Client: A phenylalanine projects from a helix in the middle of this site, on a KaiC-like domain-containing protein from Methanoplanus. The target sequence is: MSRSFSDNSLVLILSNAMDLKEENVALTSVLSRNNYNVVIITSNLPASILTKEYESKGIEMKNVYFIDLITRYALGSNPGNSDSVQYVSTPENLTEIGIAITKLLNNIENDRIVFLFDSVTSMLIYTSSDKITRFLHFIVNKIRLKNSKGIFMATGGGINPALLMQLRTFVDAVIEDKEEIDDFFSS

My starting design is a 64-residue minibinder: MRNMSEADRALLEFIDEVESPEPYQEFFDGLFDELDRRGPGRVTLEEYDEIELRLLERTKRKFQ

Backbone model:
């Protein structure tokens, strides 16, 4: 069955909590190798930790960007924004996340952009399902209208059924088998 | 800069001009609600730009 990322703008990846970091690294690796600019919206792990993981795996970092939702909140420090990293004050500040997404969509020079949300499940620790749903409608429309792509990572057990159904409705494809990642995203 | 729409440019300028969080929180709440009401995939690029500009105008009037 020839499913590929080139034919699907929005993808939901359902995994378990123990696999999230490995799947983030695998996704970023295959996307970077396929010349995507990868924007990681991370509430699961700080950008500094993900950077070390990516470098240890030999991932080319020139095409990797972060919207870090957790460093300022959890670590109490503000490292300062750069061309490649935007630090949001708290993971519940959906307004700042939206601003950061808009800035990156307009500043990255080509339209081969993918937003990787790691993860919807970890964002729910900090904000309600109702707020996430409204934010996701904004994000889905913005991504599609700007001809970019989005990947939403989630754990099936960590999301209430109503939100999970909305995510399934919003996306073009759902991946539940991590072994499909390399083939699906190689285009 | 790549293909920044007039709406996105106006939004970024508005964000830079506002000294408190309340106006842009009001703007984004309105935007989130409007897009949620219309549903996913129900908005063209032209309609999206019009919604953003209308909500920016409304927000500026409220916080003048």
């Amino acid at each position: 069955m020839s499913r590929s990322f080139s034919d699907n703008s929005l993808v939901l990846i359902l995994s378990n909590a123990m696999d999230l970091k490995e799947e983030n690294v695998a996704l970023t690796s295959v996307l970077s190798r396929n010349n995507y600019n990868v924007v990681i919206i991370t509430s699961n792990l700080p950008a500094s930790i993900l950077t070390k993981e990516y470098e240890s795996k030999g991932i080319e970092m020139k095409n990797v960007y972060f919207i870090d939702l957790i460093t300022r909140y959890a670590l109490g420090s503000n490292p300062g924004n750069s061309d490649s990293v935007q630090y949001v004050s708290t993971p519940e500040n959906l307004t700042e996340i939206g601003i950061a997404i808009t800035k990156l969509l307009n500043n990255i020079e080509n339209d081969r952009i993918v937003f990787l949300f790691d993860s919807v499940t970890s964002m729910l620790i900090y904000t309600s399902s109702d707020k996430i749903t409204r934010f996701l409608h904004f994000i889905v429309n913005k991504i599609r209208l700007k001809n970019s792509k989005g990947i939403f990572m989630a754990t099936g057990g960590g999301i209430n059924p109503a939100l999970l159904m909305q995510l399934r409705t919003f996306v073009d494809a759902v991946i539940e088998d991590k072994e499909e990642i390399d083939d699906f995203f190689s285009s | 800069m790549r293909n920044m729409s007039e709406a996105d440019r106006a939004l970024l300028e508005f964000i830079d001009e506002v000294e408190s969080p309340e106006p842009y929180q009001e703007f984004f709440d309105g935007l989130f609600d409007e897009l949620d009401r219309r549903g996913p995939g129900r908005v063209t690029l032209e309609e999206y730009d019009e919604i953003e500009l209308r909500l920016l105008e409304r927000t500026k009037r409220k916080f003048q």

How do they meet?

Consultant: Every structure and binding outcome here is a computed prediction, not a measurement. That phenylalanine is target F138, and F28, L31, F32 and L35 of the binder's second helix gather around it. The binder's first helix lies against target I99 and K103, and its third against target K142 and L145.

Client: The first mutant combines M4I and D36Y. Binder M4 grazes target N106, while D36 rests on target R134 and hydrogen-bonds to H137.

Consultant: Predicted binding is much stronger, so this becomes the running best. I4 settles against target N106, and Y36 lies across target T133, R134 and H137. Broader nonpolar contact probably outweighs the lost hydrogen bond, though neither change can be credited alone.

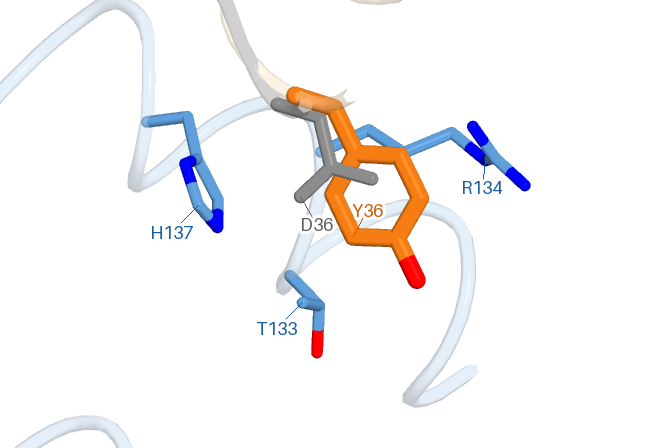
D36Y beside target T133, R134 and H137, with the old side chain gray, the new one orange and target residues blue. Each close-up shows one of several predicted models, with close polar atoms joined by dashes; only those that persist from model to model count as bonds in the text.

Client: What about D8N, D33N and L45I? The aspartates form salt bridges, D8 with target K142 and K146 and D33 with target R134, and L45 touches target L145.

Consultant: The calculation disfavors them. N8 and I45 hardly reach their partners, and N33 keeps a hydrogen bond to target R134. Removing negative charge opposite basic residues may be the cost, but so may the looser packing.

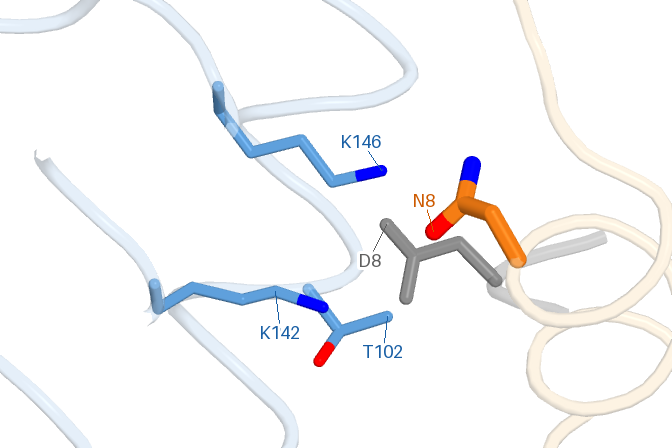
D8N with target T102, K142 and K146.

Client: And L11S, where the leucine leans on target T102?

Consultant: It is predicted to weaken binding. S11 makes no lasting contact, and binder E52 loses its salt bridge to target K142. Serine is probably too small and polar to replace leucine's packing.

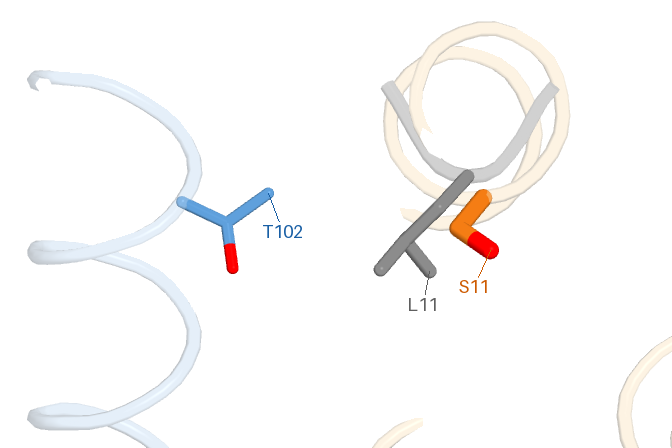
L11S with target T102.

Client: Take L35Q, R42E and V43I together. L35 sits on target H137 and F138, R42 lies against the like-charged target R144, and the V43 backbone hydrogen-bonds to target N141.

Consultant: The modelled interface deteriorates. Q35 keeps leucine's partners and hydrogen-bonds to target N141, but I43 loses the backbone bond and E42 finds no steady partner. Relieving a charge repulsion seems insufficient when nearby contacts go too.

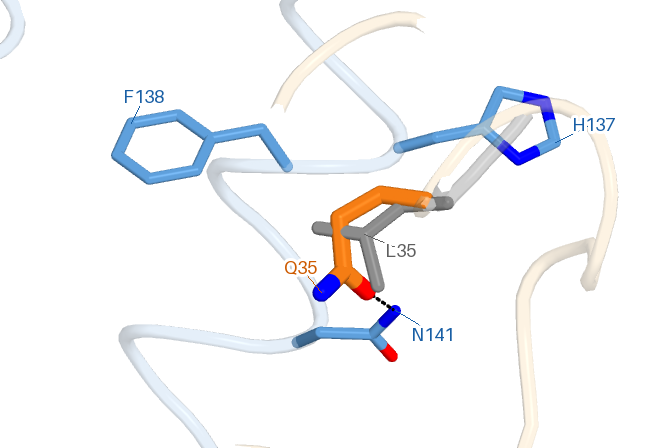
L35Q with target H137, F138 and N141.

Client: How does F28E fare? The ring contacts target T95, G98, I99 and F138.

Consultant: Predicted binding is far weaker, and the binder cannot be placed reliably. Target G98 has no side chain, leaving room for a ring, and burying a carboxylate there would likely be costly.

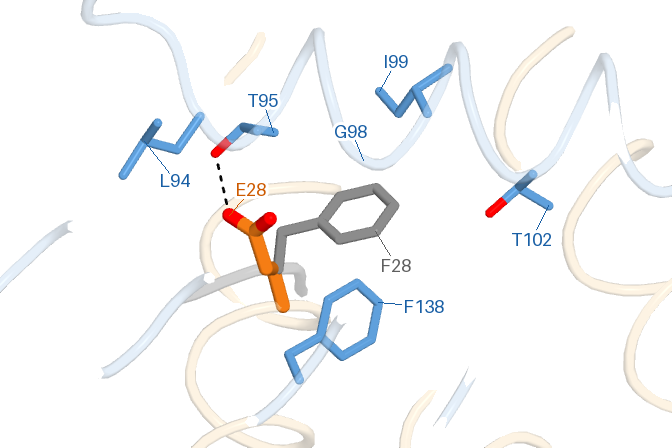
F28E among target L94, T95, G98, I99, T102 and F138.

Client: Suppose L35Q comes alone, replacing the leucine on target H137 and F138.

Consultant: That mutant is predicted to bind much more weakly. Q35 has no stable target contact, and binder R42 leaves target R144. Both mutants with this glutamine suggest a nonpolar side chain suits the spot better, though why it fares worse alone is unclear.

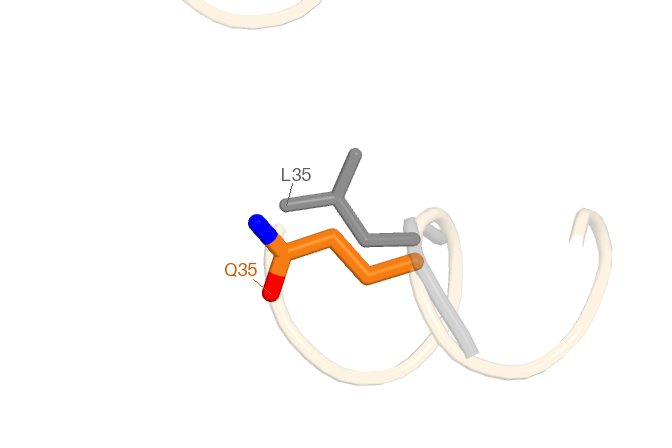
L35Q in superposition, with no target residue near enough to draw.

Client: What of T44L, at a loop residue that only brushes target L145?

Consultant: It is disfavored by the calculation. L44 makes the same faint contact, while binder R2 and L35 lose touch with target E109 and H137, respectively. Threonine may cap the start of the third helix, which leucine cannot do, but the contacts don't establish a cause.

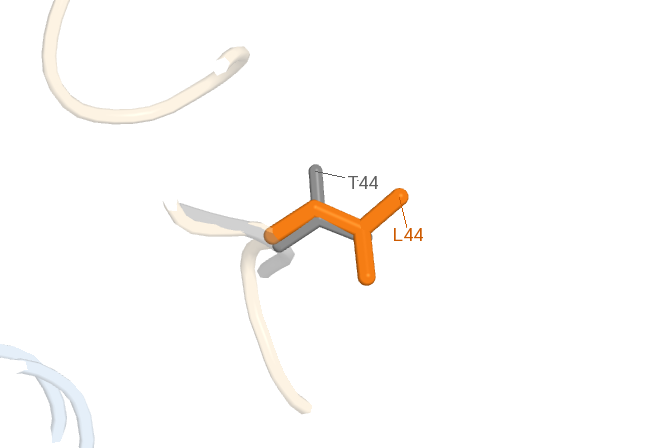
L44 and the threonine it replaces, with no target residue near enough to draw.

Client: Consider L11D with E52Q. L11 meets target T102, and E52 pairs with target K142.

Consultant: The modelled interface deteriorates sharply, and the binder shifts. D11 now lies against target F138, Q52 loses the salt bridge, and binder F28 leaves target I99. A charge beside an aromatic ring looks unhelpful, although either change could be responsible.

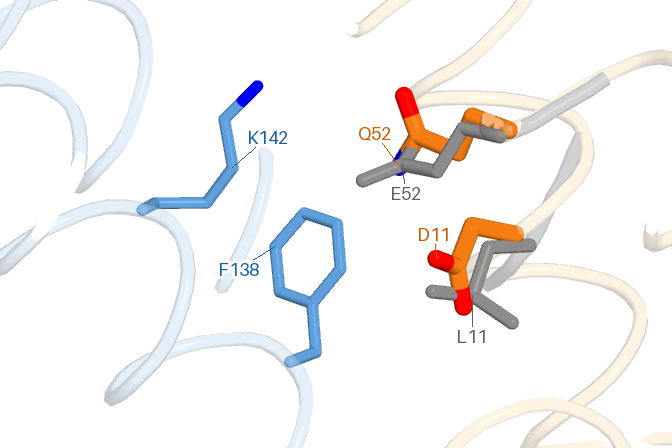
L11D and E52Q in superposition, with target F138 and K142.

Client: And Y24F, where the tyrosine rests on target I99?

Consultant: It is predicted to strengthen binding greatly, and joins M4I and D36Y in the running best. F24 still covers target I99, while binder I15 gains target T102 and K103, and binder Y48 gains target K146. Only a hydroxyl is removed, so a wholly nonpolar ring probably seats better here.

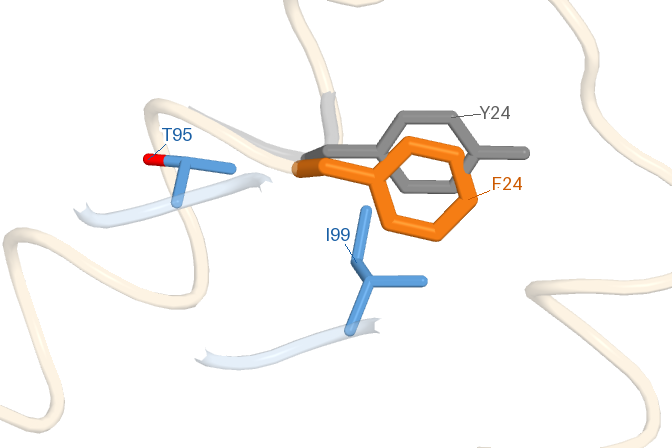
Y24F with target T95 and I99.

Client: How about I4V, L31Y and L35K? I4 now just skims target N106, L31 touches target F138, and L35 contacts target H137, F138 and N141.

Consultant: Predicted binding is far weaker, with no dependable binding position. Extra bulk and a charge around target F138 plausibly disrupt its nonpolar cover, but the changes cannot be separated.

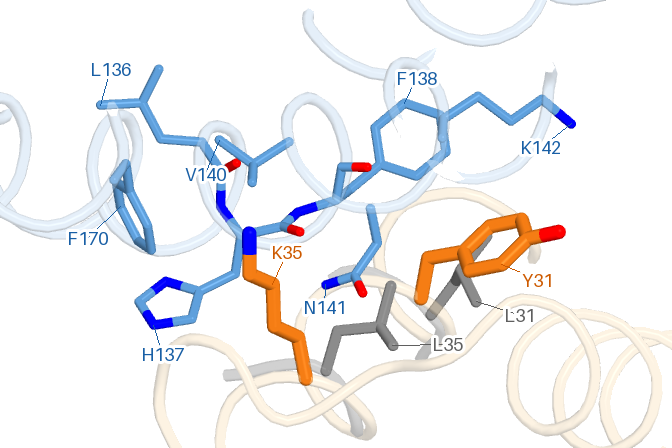
L35K and L31Y overlaid near target H137, F138, N141 and K142.

Client: Then R2Q, L45I and Y48A. R2 hydrogen-bonds to the target backbone at L105 and N110, L45 touches target L145, and Y48 spans target N141, K142, L145 and K146.

Consultant: The calculation strongly disfavors these. Q2 lets go of the target, while I45 and A48 touch only target L145. Losing both the backbone bonds and the broad ring is a likely explanation.

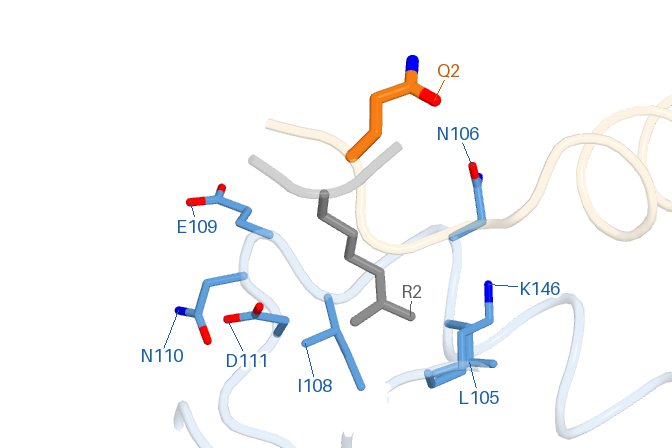
R2Q near target L105, N106, E109 and N110.

Client: What does D8E do? The aspartate bridges to target K142 and K146.

Consultant: It is predicted to weaken binding drastically, leaving the binder's placement uncertain. The charge is unchanged and the side chain only one carbon longer, so the contacts offer no clear explanation.

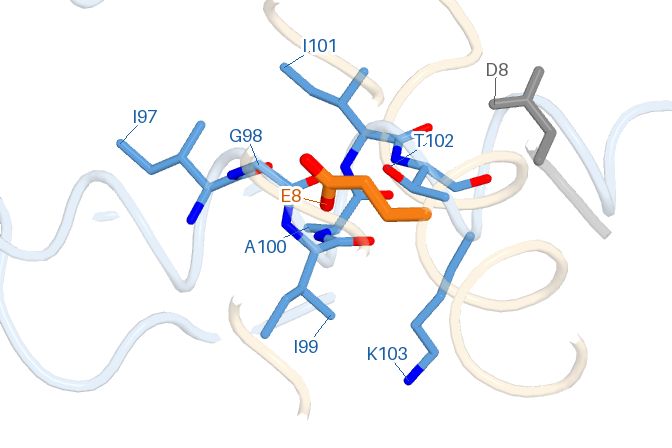
D8E overlaid near target G98, I99, T102 and K103.

Client: Take R42E, T44M and Y48R. R42 lies against target R144, T44 grazes target L145, and Y48 covers target N141, K142, L145 and K146.

Consultant: This mutant is predicted to bind far more weakly, and no trustworthy arrangement emerges. R48 would bring positive charge toward the target's lysines, a plausible penalty, though the loop changes may contribute.

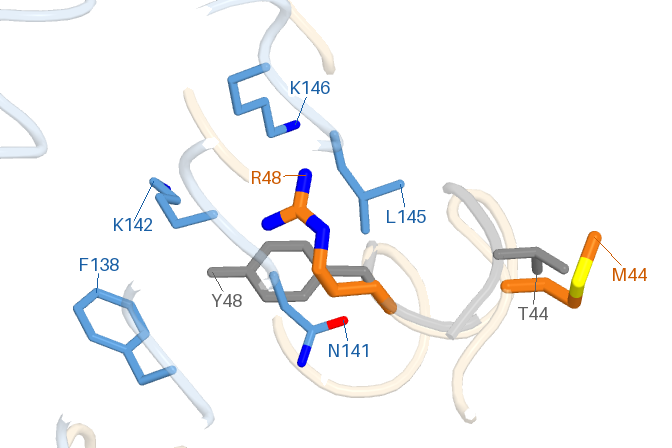
Y48R and T44M overlaid near target F138, N141, K142, L145 and K146.

Client: What about S5N with I15L? S5 is just within reach of target K146, and I15 contacts target I99, T102 and K103.

Consultant: Predicted binding is weaker. N5 remains marginal, L15 keeps only target I99, and binder L11 leaves target T102. Reduced packing may matter, but the binder's N-terminus also gains contacts, so the cause is uncertain.

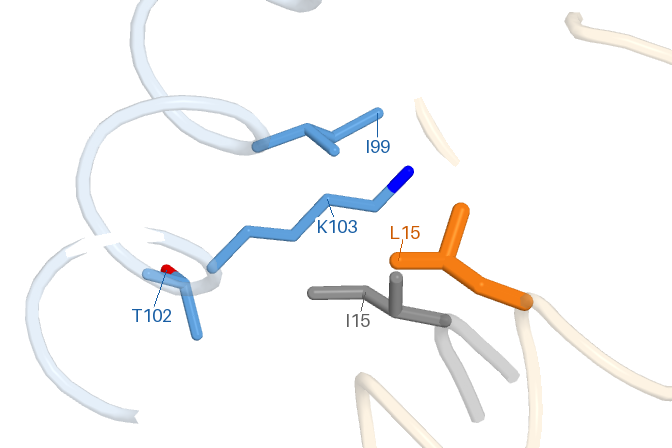
I15L with target I99, T102 and K103.

Client: And D8E, I15K and P40V together? D8 pairs with target K142 and K146, I15 touches target I99, T102 and K103, and P40 skims target H137, T169 and F170.

Consultant: The modelled interface improves, and all three enter the running best. V40 nestles against target H137, V140 and F170. E8 touches target T102 and keeps the K142 salt bridge, K15 touches only target I99, and binder N3 hydrogen-bonds to the target backbone at I108 and N110. Valine's packing may help, but no mutant isolates it. Since D8E alone is strongly disfavored, its effect evidently depends on the accompanying changes.

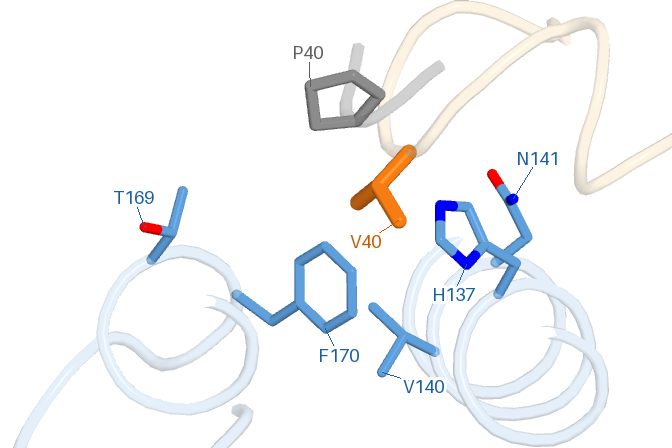
P40V with target H137, V140, N141, T169 and F170.

Client: Which design comes out best overall?

Consultant: That last one, carrying M4I, D8E, I15K, Y24F, D36Y and P40V. Its interface is confidently modelled, and its predicted binding is much stronger than the starting design's. Its sequence is: MRNISEAERALLEFKDEVESPEPFQEFFDGLFDELYRRGVGRVTLEEYDEIELRLLERTKRKFQ

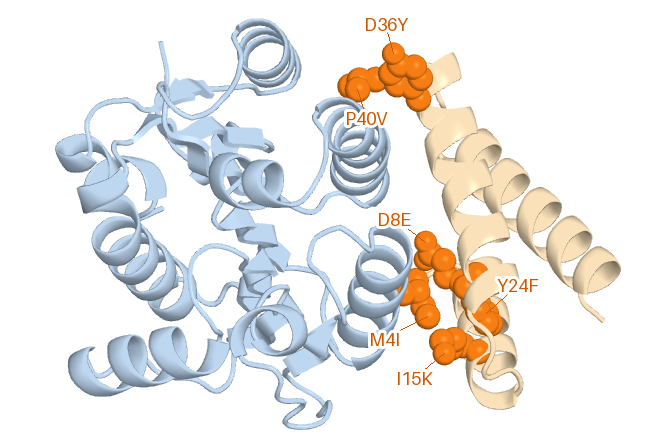
The final complex, with the target pale blue, the binder pale orange and side chains that differ from the start as orange spheres.

Client: So what does this target want from a binder?

Consultant: The predictions favor a nonpolar core: binder F24 on target I99, F28 over target G98, and L31, F32 and L35 around target F138. They also favor leucine over small polar residues at binder position 11.

At the edges, the favored design places Y36 and V40 by target H137, I4 by target N106, and L45 and Y48 by target L145, with acidic E8 and D49 facing target K142 and K146. Support for these is less direct, coming from combined changes or contacts alone.

The predictions argue against charge at binder position 28, polar side chains at 35, a hydroxyl on the ring at 24 and leucine at 44, and more tentatively against removing the ring at 48. Even a conservative change, as at position 8, needs judging alongside the rest of the design.